The target is a HicB family antitoxin of a type II toxin-antitoxin system from Ignavibacteriota.

Target sequence: MKKEYLIIVEKGKNNLSAYVPDLPGCIATAATEKELLKLMEEGIEIHISDMRQRGYRIPSPKTKGFKIETAA

Starting antibody Fv: VH: QVQLQQSGAELVKPGASVKLSCKASGYTFTRFLMNWVRQRPEQGLEWIGWIFPRNGQTQYNEKFKGKATLTTDTSSSTAYMQLSRLTSEDSAVYFCARGTIIQGLDYWGQGTLVTVSA VL: DIVMTQSPATLSVTPGDRVSLSCRASQSVRKFLHWYQQKSHESPRLLIKYATTLESGIPSRFSGSGSGSDFTLSINSVEPEDVGVYYCQNTVALSPTFGAGTKLELK

This is the structural model for those sequences.
Amino acid sequence: MKKEYLIIVEKGKNNLSAYVPDLPGCIATAATEKELLKLMEEGIEIHISDMRQRGYRIPSPKTKGFKIETAA
Amino acid sequence: QVQLQQSGAELVKPGASVKLSCKASGYTFTRFLMNWVRQRPEQGLEWIGWIFPRNGQTQYNEKFKGKATLTTDTSSSTAYMQLSRLTSEDSAVYFCARGTIIQGLDYWGQGTLVTVSA
Amino acid sequence: DIVMTQSPATLSVTPGDRVSLSCRASQSVRKFLHWYQQKSHESPRLLIKYATTLESGIPSRFSGSGSGSDFTLSINSVEPEDVGVYYCQNTVALSPTFGAGTKLELK
Repeated sequence: MKKEYLIIVEKGKNNLSAYVPDLPGCIATAATEKELLKLMEEGIEIHISDMRQRGYRIPSPKTKGFKIETAA
Repeated sequence: QVQLQQSGAELVKPGASVKLSCKASGYTFTRFLMNWVRQRPEQGLEWIGWIFPRNGQTQYNEKFKGKATLTTDTSSSTAYMQLSRLTSEDSAVYFCARGTIIQGLDYWGQGTLVTVSA
Repeated sequence: DIVMTQSPATLSVTPGDRVSLSCRASQSVRKFLHWYQQKSHESPRLLIKYATTLESGIPSRFSGSGSGSDFTLSINSVEPEDVGVYYCQNTVALSPTFGAGTKLELK
């Protein structure tokens, strides 16, 4: 069954960082968004694989993001 | 210019507790994990745990559960580790280190020596 | 937990030698493997991140290779300043662990 985890991307002074609200500790930084998303995909996979190997229940993706337009 | 400044050496008696600090500067404190690492005399590095300052989530090495407690104060960009019920086996240098799960521990504090002596 | 096994425990070298340090994981860590150098009386310093990426400011004589469970740190021409202990670490989030270290010393 395919699962989709939300990632939160933040811009720093000279780089980008991301974390996964539903997967504690799954964090990366990169200079570009393309590099960051690749690292996060790999990080999510190894994070879940480690939980599975330890017999932990895999957290469901329960965080959603919305964008709300406001008056400019 | 990232710096992790740790509190000074501690000399304590068996059974006591100690709270070590690690003050971060030069980066956004809430964007990285803060890790703690123990190094006993002439021995290797032991990972104790990490805390994510953004939300207070922690992960501990099972060996240190009940021994170490990790907290942060985001307003002062400071991480803390309390070590309880100290014994001579807890005498060591304790490092804080910033990092991410994917990219390792890129900046380290100078270490805090804890000596447990009767 | 993932056990990280480093070999050799001690490596005696002459300046100019090409050396390789081994790190093996008890199960795949893919590329979530990092190398650190600790000189006497100093904090560890990150050398190689994500198995193969040289950290900024680290001399190009250092390189990392491997993926999965077998990893190597190479120094293509050892200098006297490279004396110290080298640690590998996996960073699988639930239980990051270090190897026991390889001591690099001069003959």

However plausible, the structures and binding effects described here are computed, not measured.

## Trial 1: H:Q57Y, L:T53K and L:V92I

After H:Q57Y, L:T53K and L:V92I, the predicted affinity for the target is higher. (Each chain is numbered sequentially; H: and L: mark the heavy and light chains, and target residues have no prefix.) In CDR-L2, L:Lys53 forms a salt bridge with Glu35, where threonine had no lasting contact. In CDR-L3, the larger L:Ile92 retains Ile46 and also reaches Asp50, while H:Tyr57 in CDR-H2 rests against Pro24 as glutamine did. The added charge pair and packing may both help, but their effects cannot be separated. All three substitutions are carried forward in the parent sequence, the best design so far.

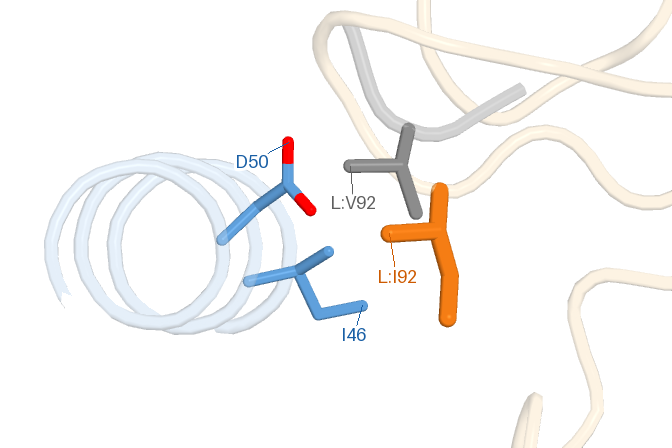
L:V92I beside Ile46 and Asp50, with the old side chain in gray, the new one in orange and target residues in blue. These views use one predicted model apiece and draw its polar contacts as dashes; some don't hold up in repeat predictions, and the text doesn't count them.

## Trial 2: L:A93P

The expectation is that L:A93P strengthens binding. Alanine and proline both lie against His47, so the benefit may come from proline restricting the CDR-L3 backbone. Elsewhere, L:Phe32 gains contact with Gly43 and H:Trp50 with Pro24, while Glu42 exchanges a salt bridge with L:Lys31 for a hydrogen bond with L:Tyr50. The proline joins the parent sequence.

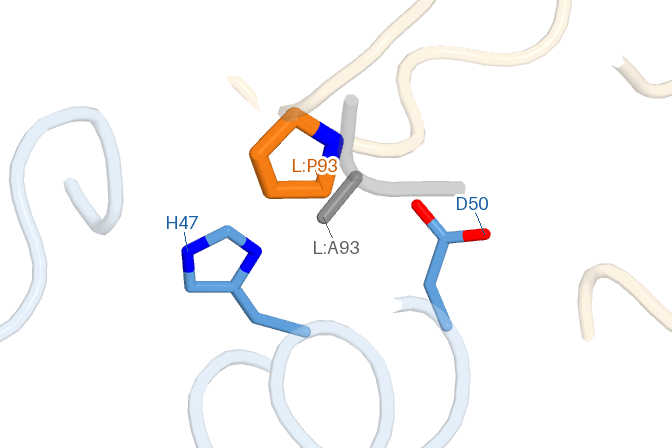
L:A93P with target residues His47 and Asp50.

## Trial 3: H:T100W

This trial examines H:T100W, which diminishes modelled binding. In CDR-H3, tryptophan keeps threonine's contacts with Ile27 and Ala28 and extends to Thr29, but H:Gln103 loses a hydrogen bond to that same residue. The bulky indole may crowd the loop where it meets this target strand. Threonine is retained.

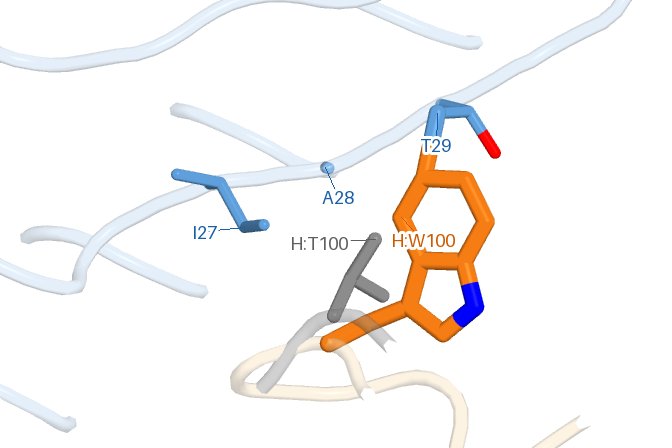
H:T100W beside Ile27, Ala28 and Thr29 of the target.

## Trial 4: L:F32N

For binding to the target, L:F32N is predicted to be detrimental. The CDR-L1 phenylalanine covers Glu42, Gly43 and Ile46 on a target helix, whereas asparagine only grazes Ile46, and L:Ile92 loses its own contact there. A broad ring probably suits the flat surface around a helical glycine better than a small polar amide does. The substitution is discarded.

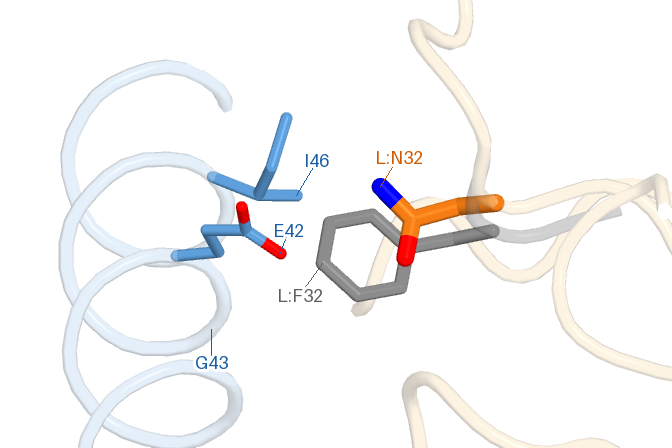
L:F32N with the target's Glu42, Gly43 and Ile46.

## Trial 5: H:F52M, H:Y57F and L:P93S

After H:F52M, H:Y57F and L:P93S, the computed affinity is lower. In CDR-H2, H:Met52 preserves phenylalanine's contacts with Tyr19 and Ile27 and adds Pro24, which H:Phe57 still touches. L:Ser93 replaces packing against His47 with hydrogen bonds to Asp50 and Arg54. Meanwhile, CDR-H3 loses a contact with Ala28 and a hydrogen bond to Thr29. Those losses, or greater loop flexibility, may outweigh the new bonds, though no single substitution can be blamed. None is kept.

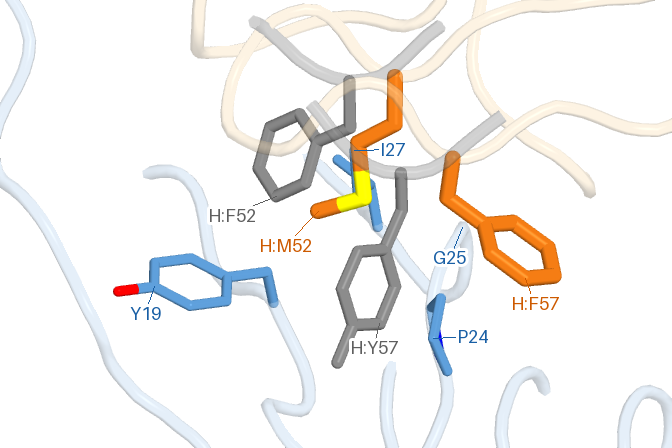
H:F52M and H:Y57F near target residues Tyr19, Pro24, Gly25 and Ile27.

## Trial 6: H:R54Q, H:T100E and H:Q103S

Together, H:R54Q, H:T100E and H:Q103S are expected to weaken binding greatly. In CDR-H2, H:Gln54 hydrogen-bonds to Tyr19 but lacks arginine's salt bridge with Glu10. H:Arg31 pairs with Glu10 instead, giving up its bonds to Asn15 and Ser17. H:Glu100 trades Ala28 for Thr29 and brings a charge beside hydrophobic Ile27, while H:Ser103 keeps only the backbone hydrogen bond among glutamine's contacts with Thr29. The penalty plausibly reflects several of these disruptions, and the parent sequence stands.

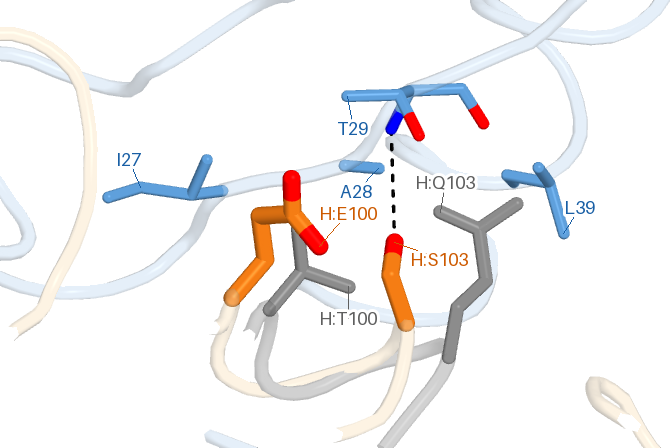
H:T100E and H:Q103S with target residues Ile27, Ala28, Thr29 and Leu39.

## Trial 7: H:F52D

Here H:F52D is examined, and predicted binding is enhanced by it. Phenylalanine's packing against Tyr19 and Ile27 gives way to contact with Gly25, including a hydrogen bond to its backbone. CDR-L3 also adjusts, with L:Pro93 reaching Ile46 and Asp50 and the L:Leu94 backbone bonding to Asp50. A short polar side chain may fit the exposed backbone of the Gly25 loop better than a ring. Aspartate enters the parent sequence.

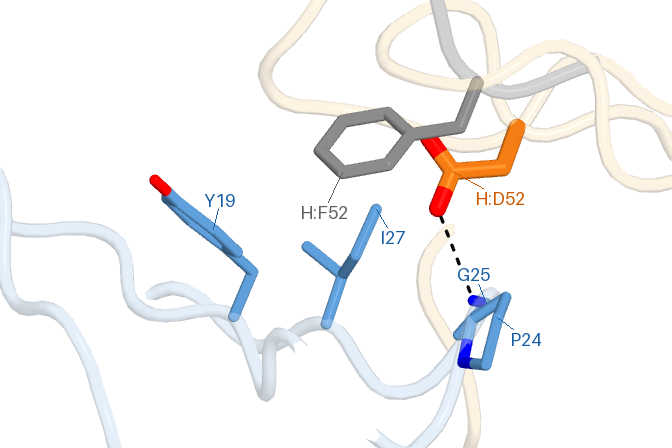
H:F52D among Tyr19, Pro24, Gly25 and Ile27 of the target.

## Trial 8: H:L33I

For modelled binding, H:L33I is essentially neutral. The CDR-H1 leucine touches Gly25 and Ile27, and its isomer touches only Gly25. This suggests that the Ile27 contact contributes little from this position. Leucine stays.

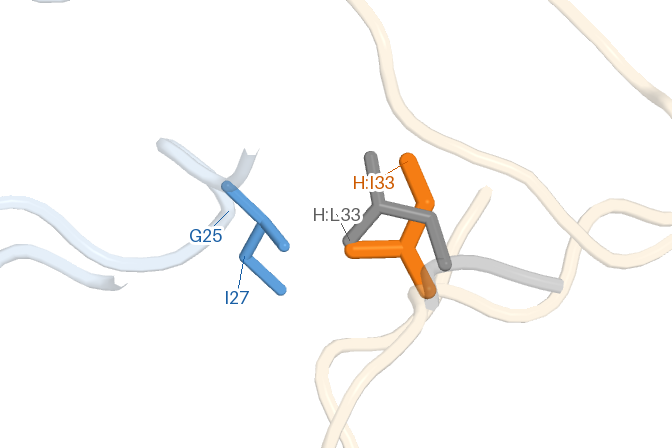
H:L33I next to target residues Gly25 and Ile27.

## Trial 9: H:Q103N

After H:Q103N, the predicted affinity is about the same. In the current parent sequence, glutamine bonds only to the backbone of Thr29. The shorter asparagine preserves that bond and adds packing and a side-chain hydrogen bond to the same residue. These additions may merely repay the cost of displacing water. Glutamine is retained.

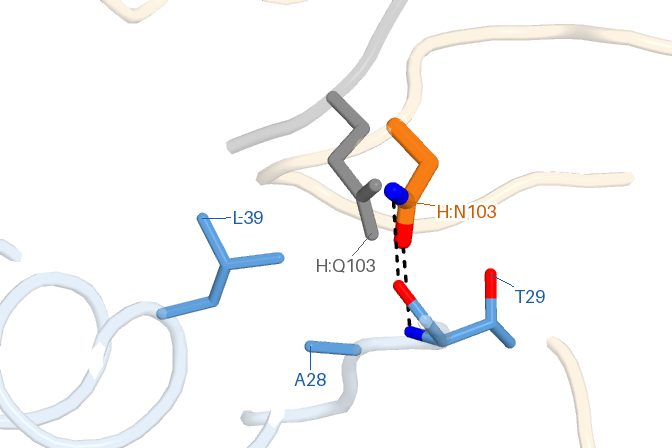
H:Q103N with the target's Ala28, Thr29 and Leu39.

## Trial 10: L:L94T

The expectation is that L:L94T leaves binding largely unchanged. This CDR-L3 leucine lies against Asp50, Met51, Arg54 and Tyr56. Threonine gives up packing with Met51 and Arg54 but forms side-chain hydrogen bonds to Asp50 and Arg54. Polar gains appear to balance nonpolar losses, and the substitution is not adopted.

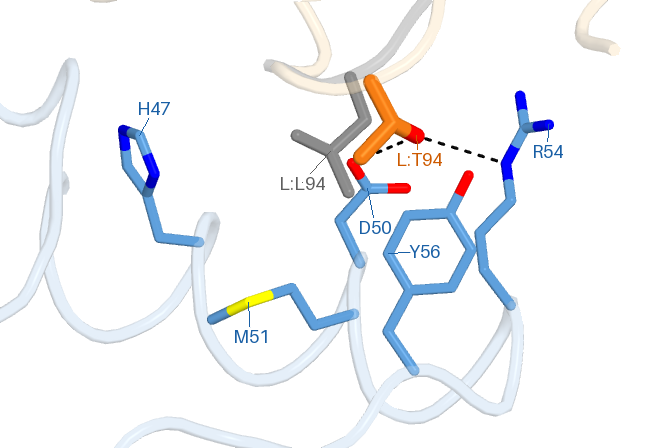
L:L94T among target residues His47, Asp50, Met51, Arg54 and Tyr56.

## Trial 11: H:R54Y, H:I101T and L:S95L

This trial combines H:R54Y, H:I101T and L:S95L, and computed binding is diminished. H:Tyr54 still meets Tyr19 but cannot form the Glu10 salt bridge. In CDR-H3, H:Thr101 makes no persistent contact where isoleucine touched His47. L:Leu95, like serine, only brushes Asp50 and Arg54, and L:Lys31 now lies near the like charge of Lys38. The lost salt bridge and packing are likely contributors, although neither is isolated. The parent sequence is unchanged.

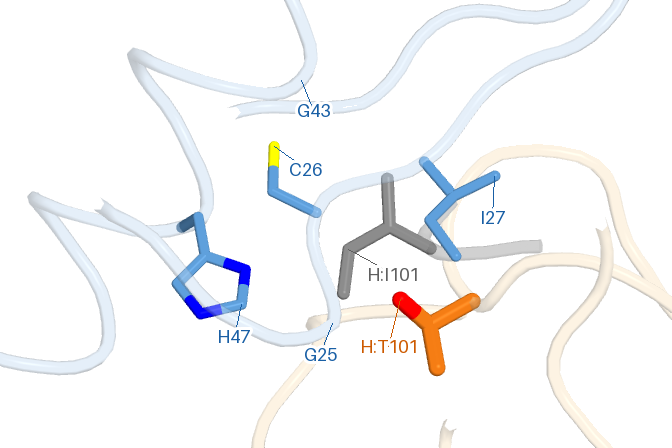
H:I101T with target residues Gly25, Cys26, Ile27, Gly43 and His47.

## Trial 12: H:I102S

For binding to the target, H:I102S is predicted to be beneficial. The CDR-H3 isoleucine contacts Leu39 and Gly43, whereas serine contacts Ala28 and Leu39 and hydrogen-bonds to the Thr29 backbone. Its small size and hydroxyl may let the loop settle closer to the target strand. The pose shifts as well: H:Trp50 regains Pro24, L:Phe32 regains Gly43, and H:Asp52 loses its hold on Gly25. Serine is carried forward.

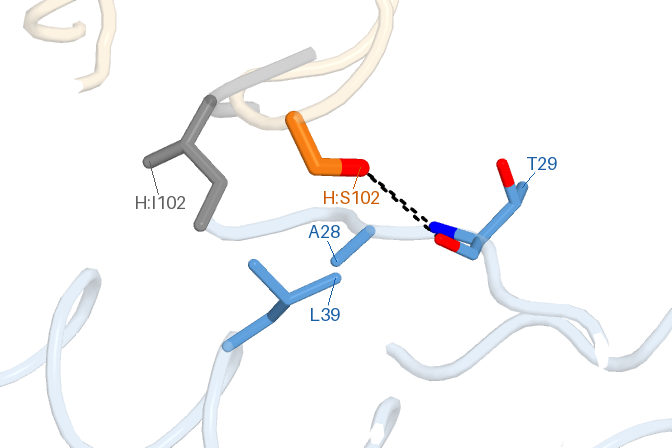
H:I102S near the target's Ala28, Thr29 and Leu39, with the previous binder superimposed on the new pose.

## Trial 13: H:S102K

After H:S102K, the modelled affinity is lower. Lysine loses serine's packing and its bond to Thr29, making only glancing contact with Ile27 and Gly43. The neighbouring H:Ile101 also loses a backbone-to-backbone hydrogen bond with Ile27. A long, charged side chain probably prevents close pairing of loop and strand, so serine remains.

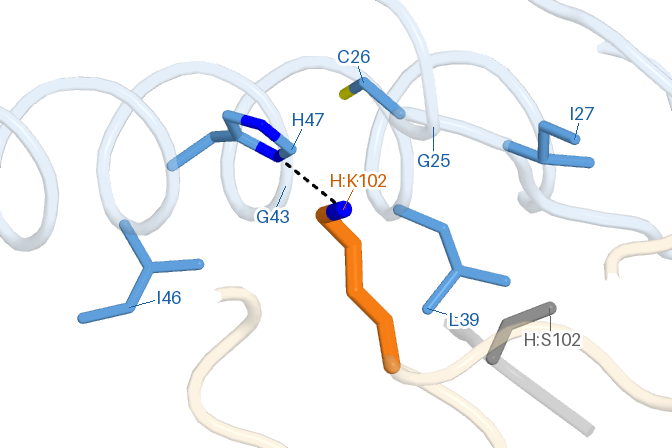
H:S102K with surrounding target residues, including Ile27, Leu39 and Gly43.

## Trial 14: L:R30T

L:R30T is expected to leave binding much as it is. In CDR-L1, arginine's salt bridge with Glu45 is replaced by a hydrogen bond to Glu42 and packing against Glu42 and Ile46. The L:Lys31 backbone also bonds to Glu42, while L:Gln27 loses its bond to Gln53. The changes may cancel, or each may matter little. Arginine is kept.

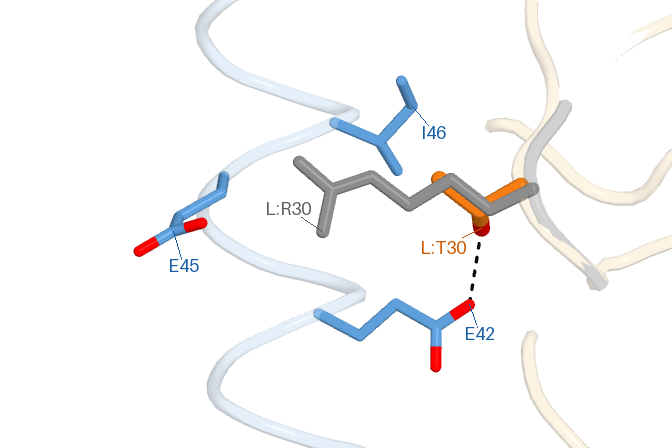
L:R30T beside Glu42, Glu45 and Ile46 of the target.

## Trial 15: L:R30G

Here L:R30G is examined, and predicted binding is essentially unaffected. Glycine removes the Glu45 salt bridge and offers only a marginal contact with Ile46. Together with the threonine result, this suggests that the bridge is worth little, perhaps because water competes for both charges. The parent sequence stands.

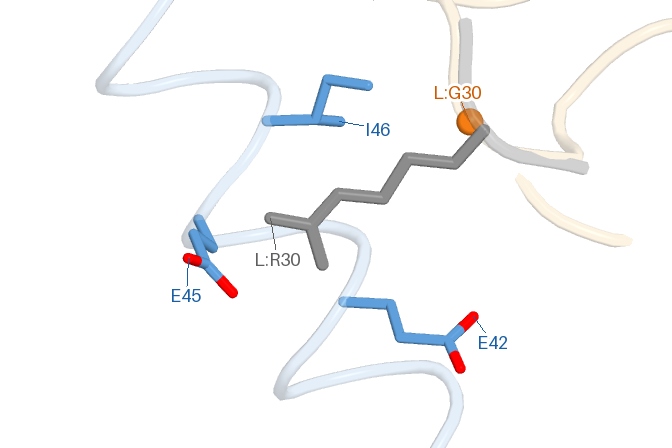
L:R30G with target residues Glu42, Glu45 and Ile46.

## Trial 16: H:T100W

In a parent sequence that now carries H:Asp52 and H:Ser102, H:T100W is again detrimental to computed binding. Threonine touches only Ile27, whereas tryptophan adds packing and a hydrogen bond with Thr29, and H:Arg31 gains a salt bridge with Glu10. These gains do not explain the outcome, though strain from accommodating the indole would fit both tryptophan trials. Threonine is retained.

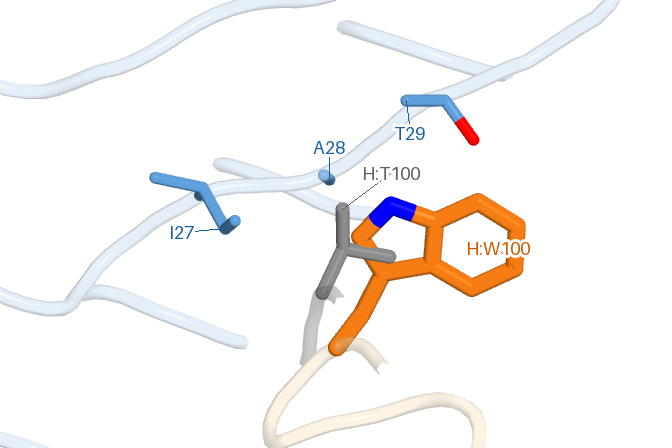
H:T100W alongside the target's Ile27, Ala28 and Thr29.

## The final design and the target's preferences

The best design comes from trial 12 and carries H:F52D, H:Q57Y, H:I102S, L:T53K, L:V92I and L:A93P. It is predicted to bind far better than the starting Fv, and its interface is modelled with confidence.

Final sequence: VH: QVQLQQSGAELVKPGASVKLSCKASGYTFTRFLMNWVRQRPEQGLEWIGWIDPRNGYTQYNEKFKGKATLTTDTSSSTAYMQLSRLTSEDSAVYFCARGTISQGLDYWGQGTLVTVSA VL: DIVMTQSPATLSVTPGDRVSLSCRASQSVRKFLHWYQQKSHESPRLLIKYATKLESGIPSRFSGSGSGSDFTLSINSVEPEDVGVYYCQNTIPLSPTFGAGTKLELK

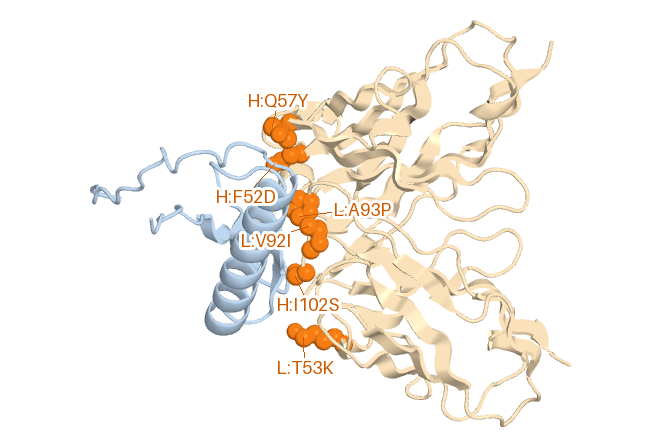
The final complex, with the target in pale blue, the binder in pale orange and the substituted side chains as orange spheres.

Along the target strand from Ile27 to Thr29, the predictions favor compact CDR-H3 side chains and hydrogen bonds to the target backbone. Threonine is preferred to tryptophan at H:100, and serine to isoleucine or lysine at H:102. H:Ile101 pairs its backbone with Ile27, and either glutamine or asparagine serves at H:103.

On the helical face, they favor an aromatic ring at L:32 over Gly43 and Ile46, and proline at L:93 beside His47. L:Ile92 against Ile46 and L:Lys53 opposite Glu35 are supported only as a group with H:Tyr57. Position L:30 tolerates threonine or glycine, and L:94 accepts leucine or threonine.

Around Pro24 and Gly25, packing comes from H:Trp50, H:Tyr57 and an aliphatic residue at H:33. Aspartate is favored over phenylalanine at H:52, although its direct contact does not persist in the final model. H:Arg54 opposite Glu10 seems worth preserving, with the caveat that it is only ever replaced alongside other residues.

The predictions thus argue mainly against bulk at H:100 and H:102 and against a small polar residue at L:32, and they do not reliably reward added contacts alone.